Nanobody substitutions against proteasome assembly chaperone 1

How does a binder hold a surface that mixes acidic side chains, oily patches and exposed backbone? Covering nonpolar groups is generally favorable, but each polar group buried alongside them needs a partner to replace the water it loses. A nanobody faces this problem on the helices and loops of proteasome assembly chaperone 1 (psmG1) from Dictyostelium discoideum.

Target sequence: MFGFEIQPVRSRNWEIEEEEDQEVVSVEIPKPSISFVNDNYKLEFNNNNDTPFNIIVSTNGSPSIFVKGCFESNQFDEIADISYSDIKPLKTTNTNTVLNNKCTVYRHKIEKSMIFITVQYDLPSERCFGFTELVLNTFKNVSQVLVLDKILNTHYLSQNYTHPIPPFTRAIFNSLFKNDYSLTPLESSNIIENLSASFLTICQVKYIPACSILNLYESHLNIESVQSFTPIVKSIYPQLFNNSSLKQEDITSQFKLMINALNKRNDKGMYM

Starting nanobody: QVQLQESGGGLVQPGGSLRLSCAASGGTFSKYWMSWVRQAPGEGREWVSTINSDSGSTYYADSVKGRFTIARDNVKNTLYLLMDSLKSDDTAVYYCARYTKGGWPLDYWGQGTQVTVSS

Modelled complex:
């Protein structure tokens, strides 16, 4: 049966009131576009080849820092960019591309079924469906989606009055994803309105196994938030770690560099 | 406060047709994806169909593909399910439900309308 928890909503008075969109904010939702770096990739997807893909989507912040620091850039081909006309790319620094305001699609050079999408802009909840539709219409034969995402601790609802100290992780997965990895489910009192939510929903209606890993964190990123993804991703996709020449201390140094760049920018509050 | 109310259910013979409606009030209907879900007696809820906010994409369970059509009217704030070639297996309570803005979970449900297909 369909199972990302098609469950009854509670039958009593609605306790969650959605903030109503006023006429001032009735603007049409912007749509994303995808640009491939060359015609060979367009031809591969246009020919509708039966190539099953595994997609890892990493959202802005700790999830994308993890992907960029944990894997060597020479293991990947940049194959596409996903953009919005109203989101302007930013000039990068020597700390790498973590502060670029871009969404880049990568393909692993050896594990060619592995697609990485690093979403390095913040996406309002109303755009998440459109983004996810673009991705899953572009990559037509998808065997599994893994979303690496985050929730700010102040938005998390604990079940038992316990207040776990961030950072820690929770998982949400649809009925098609088999949890052989001992992932801790997100408590049912929580409502999410992010890329994790849209990927889970669209994957469910498209019969694609999907899982989201949510890092619960405080406002400043720390290295533990980024490192929390390593054992989970290694458990699900051990093949991604087979050919790494990076020492753990090099990975740790890359994480620290990108975390410092992101935290420094946030501390300045100079986003215009 | 969002409220959803289904109508249009009833008794029909196999091969017949029905049109279900779901009237939405108390919210911004046109910004949300919508779904039909059904529940047969003694069974769990089964997803039937989903439509995006502007009718650009529709999705169907394999059991109803080609027979059912989901549609919406964002001026009238109404969701529809057009059911053709009905079978006894389609007998269920049909619920209209709304996704969150990001897509999970279905956060508002109607009270349902009964569809009975019987010879």

Every structure and binding outcome here is computed rather than measured. Numbering runs sequentially along each chain, not by an antibody scheme. Each mutant is made from and compared with the template, the best design so far.

1. What does p.Gly103Gln do in CDR3? It brings a large predicted loss. The glycine backbone hydrogen-bonds to target Thr201, while the glutamine mutant has no reliable pose. This spot may need glycine's small size or flexibility, and the template keeps it.

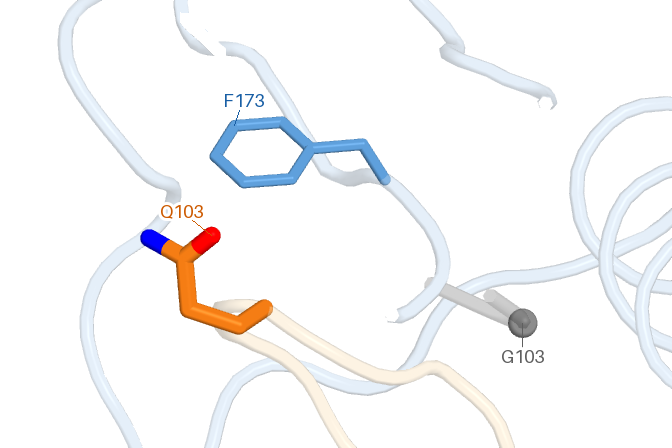
The p.Gly103Gln site near target Phe173, with the template overlaid on the mutant's pose, the old side chain gray, the new one orange and target residues blue. In every panel, a dashed line is a polar contact in that particular model; the description keeps to bonds found in a majority of the models.

2. Does p.Lys31Arg, in CDR1, make a difference? Yes, it gives a predicted gain. Lysine only grazes target Val25, whereas arginine hydrogen-bonds to the backbone of target Val27 and rests against Ile29. Both are positive, so arginine's reach and broad hydrogen-bonding head probably explain the benefit. This mutant becomes the template.

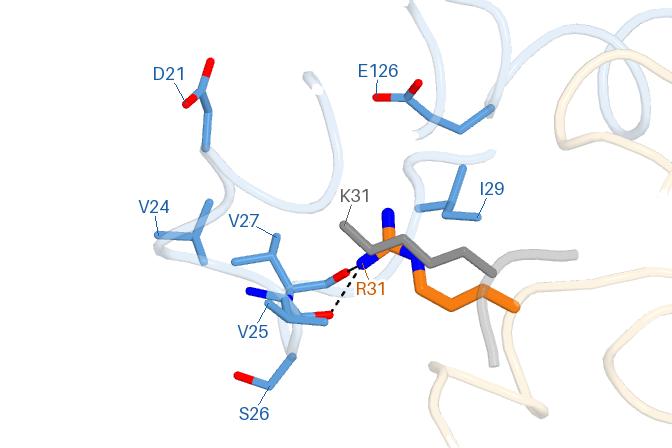
The p.Lys31Arg substitution among target Val24, Val25, Val27 and Ile29.

3. How does p.Gly102Gln fare in CDR3? The result is a predicted loss. Glutamine keeps the backbone hydrogen bond with target Ser198, adds one to the backbone of Asn194, and touches Ser125 and Glu193. However, the pose shifts: despite new contacts elsewhere, binder Tyr59 loses its bond to target Glu133, and binder Tyr99 leaves target Phe129. Making room for glutamine seems to cost more than it returns, so the template stands.

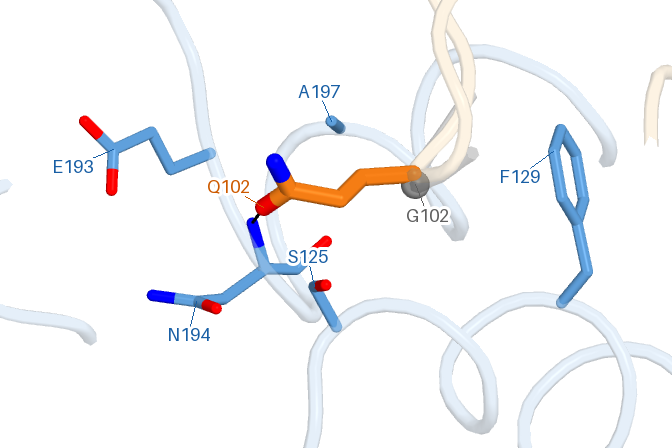
The p.Gly102Gln substitution beside target Ser125, Glu193 and Asn194.

4. What comes of p.Thr100His in the same loop? This mutant shows a predicted loss and is set aside. Threonine brushes target Phe129, while histidine hydrogen-bonds to target Glu17 and Glu193 and lies against Ile191. Binder CDR1 also gains contacts, but framework Asp62 parts from target Tyr207. That separation may contribute, though the contacts do not clearly explain the result.

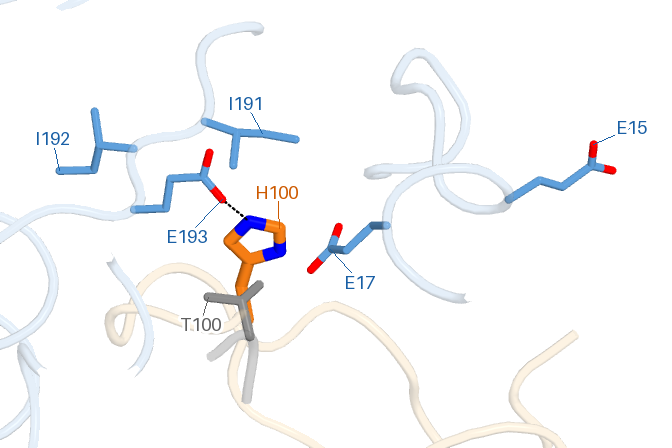
The p.Thr100His substitution with target Glu17, Ile191 and Glu193.

5. What happens with p.Gly102Asp in CDR3? A large predicted loss follows, leaving the template unchanged. Glycine pairs its backbone with that of target Ser198, but with aspartate the complex cannot be modelled confidently. A negative charge may be unwelcome near target Glu193, or costly to bury.

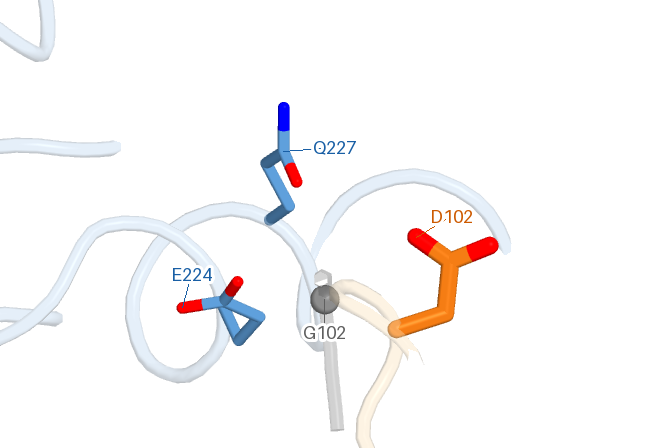
The p.Gly102Asp site near target Glu224 and Gln227, with the template overlaid on the mutant's pose.

6. And what of p.Gly102Ser? Here the predicted gain is large. Serine retains the backbone bond with target Ser198, hydrogen-bonds to the backbone of Asn194, and nestles against Ser125, Cys128 and Asn194. Glutamine also makes both bonds, so fit is the likelier explanation: serine offers a polar group without glutamine's length or aspartate's charge. The substitution is carried forward.

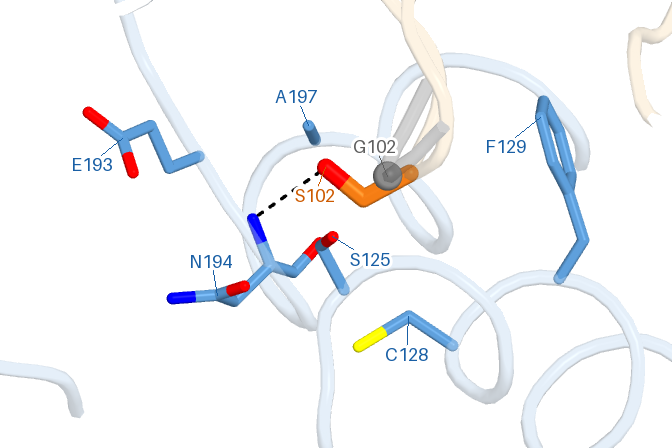
The p.Gly102Ser substitution among target Ser125, Cys128 and Asn194.

7. Does p.Thr28Tyr matter in CDR1? Predicted binding is about the same. Threonine scarcely reaches target Asp21, whereas tyrosine lies along target Val24 and Val25 and bonds to the latter's backbone. Other hydrogen bonds appear, but binder Arg31 and Trp47 lose their packing against target Val24 and Phe2, respectively. These effects may cancel, and threonine stays.

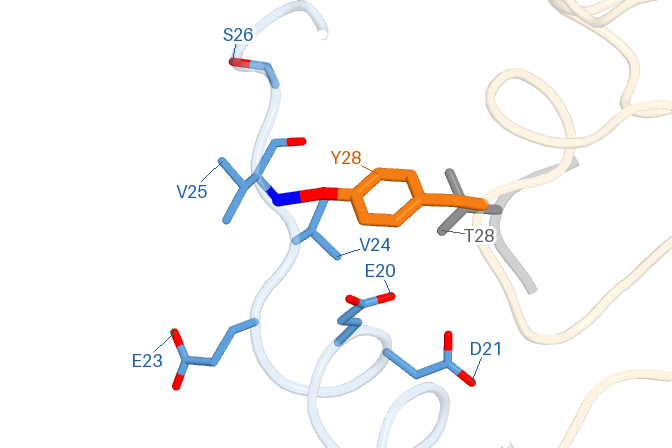
The p.Thr28Tyr substitution beside target Asp21, Val24 and Val25.

8. What does its CDR1 neighbor p.Gly27Thr do? The prediction is essentially level, so the template holds. Glycine has no consistent partner, and threonine adds a hydrogen bond to target Asp21. That and other new contacts may be offset as binder Tyr59 leaves target Lys206 and binder Asp62 loses its backbone bond to target Tyr207.

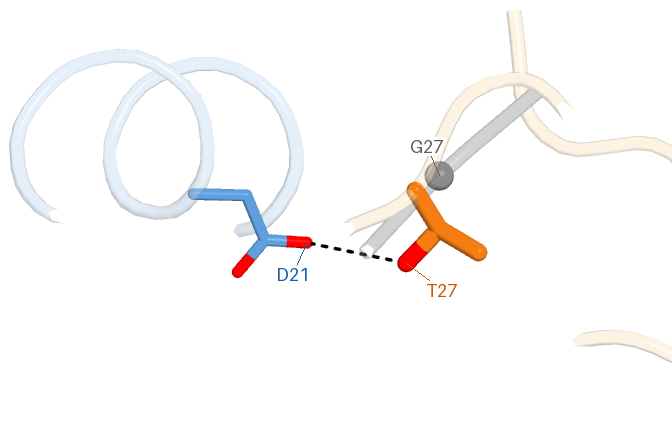
The p.Gly27Thr substitution with target Asp21.

9. How does p.Gly27Phe compare with the template? It yields a slight predicted gain. Where glycine makes no lasting contact, the ring just skims target Glu20, while binder Arg31 loses its packing against target Val24. The contacts do not explain this small advantage, but phenylalanine joins the template.

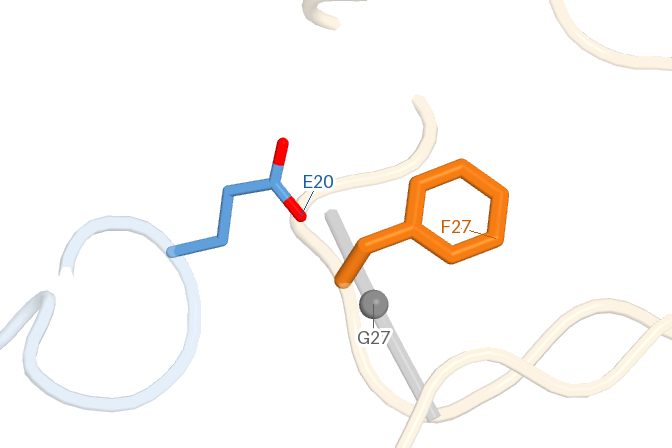
The p.Gly27Phe substitution with target Glu20.

10. What follows from p.Tyr99His in CDR3? The predicted loss is large. Tyrosine sits against target Phe129 and Thr201, and the histidine mutant finds no dependable placement. Its smaller, more polar ring may cover that patch poorly. Tyrosine is retained.

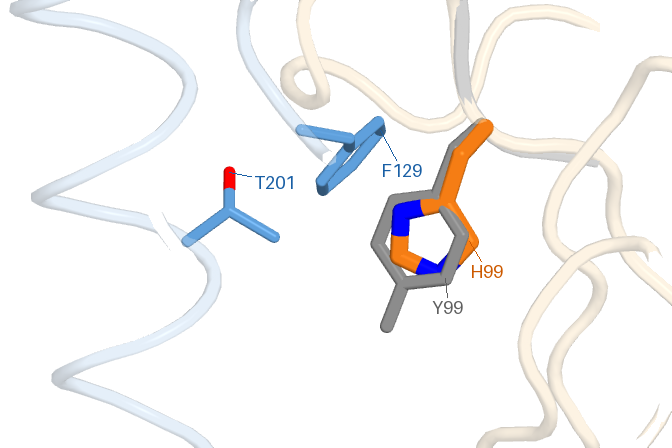
The p.Tyr99His site near target Phe129 and Thr201, with the template overlaid on the mutant's pose.

11. How does CDR3 respond to p.Lys101Phe? The outcome is a predicted loss. Lysine lies against target Ser125 and Glu126, whereas phenylalanine has no stable partner and the nanobody docks differently. A flexible, positive chain plausibly suits this acidic neighborhood better than a nonpolar ring, and lysine stays.

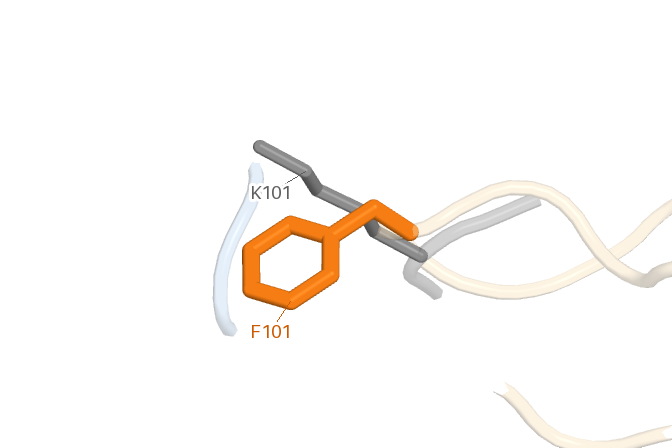
The p.Lys101Phe site, with the template overlaid on the mutant's pose.

12. Does p.Asp107Asn in CDR3 alter the picture? Predicted binding hardly moves. Aspartate touches target Val9, while asparagine, in a shifted pose, meets target Ile16 and hydrogen-bonds to Glu18. Binder Arg45 trades target Ile6 for Ser11, and binder Trp47 and Pro105 lose nonpolar contacts. The exchange appears roughly even, and the template is kept.

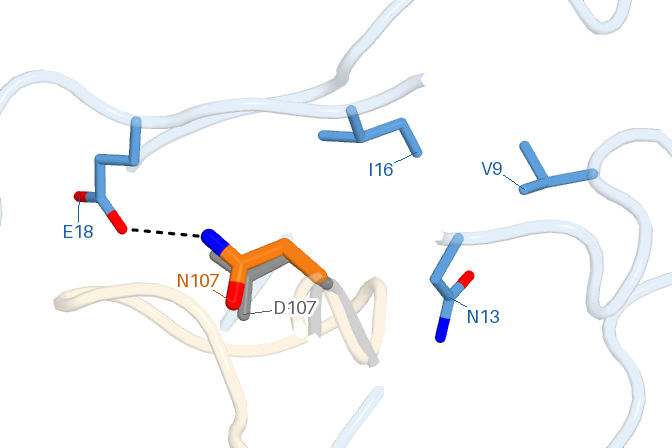
The p.Asp107Asn substitution among target Val9, Asn13, Ile16 and Glu18.

13. What is the effect of p.Arg98Thr at the base of CDR3? It produces a predicted loss. Arginine forms a salt bridge with target Glu20, but threonine makes no persistent contact and the pose changes. A short, neutral side chain probably cannot replace that anchor, so arginine remains.

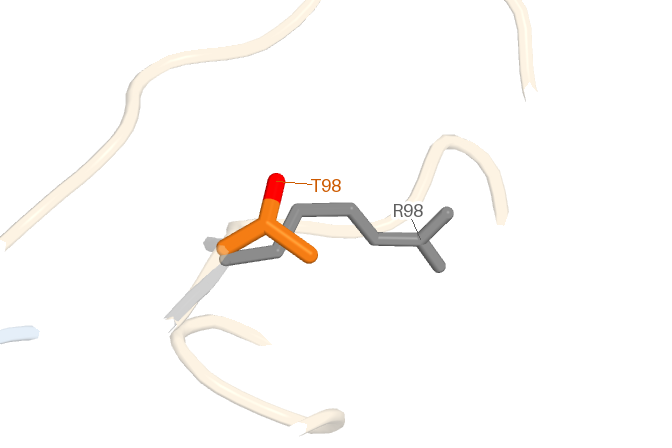
The p.Arg98Thr site, with the template overlaid on the mutant's pose.

14. How does p.Tyr99Arg fare next door? It suffers a large predicted loss and is not kept. Tyrosine's contact with target Phe129 and Thr201 gives way to a complex too uncertain to interpret. Together with histidine, this suggests that the patch prefers a large, uncharged aromatic ring.

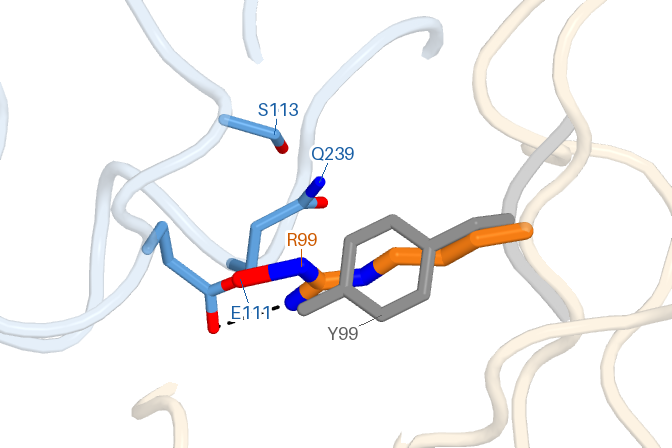
The p.Tyr99Arg site near target Glu111, Ser113 and Gln239, with the template overlaid on the mutant's pose.

The best design overall is p.Gly27Phe + p.Lys31Arg + p.Gly102Ser, with a confidently modelled interface and a large predicted gain over the start.

Final sequence: QVQLQESGGGLVQPGGSLRLSCAASGFTFSRYWMSWVRQAPGEGREWVSTINSDSGSTYYADSVKGRFTIARDNVKNTLYLLMDSLKSDDTAVYYCARYTKSGWPLDYWGQGTQVTVSS

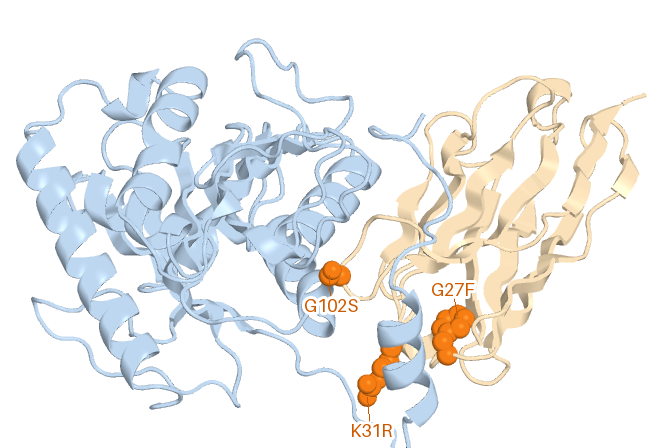
The final complex, with the target pale blue, the binder pale orange and the substituted side chains as orange spheres.

What does this target want? In the binder's CDR3, the predictions favor a small, neutral, polar serine at 102, tyrosine at 99 against target Phe129, and glycine at 103. They also favor positive side chains at 98 and 101, near target Glu20 and Glu126. In CDR1, they prefer arginine at 31 to reach the target backbone and, slightly, phenylalanine at 27. Binder Trp33, Trp47 and Trp104 cover nonpolar target residues in the model, although no mutant tests them.

The predictions argue against glutamine or aspartate at binder position 102, glutamine at 103, histidine at 100, and giving up Tyr99 or the positive charges at 98 and 101. They offer little reward for extra hydrogen bonds that come at the expense of the existing fit.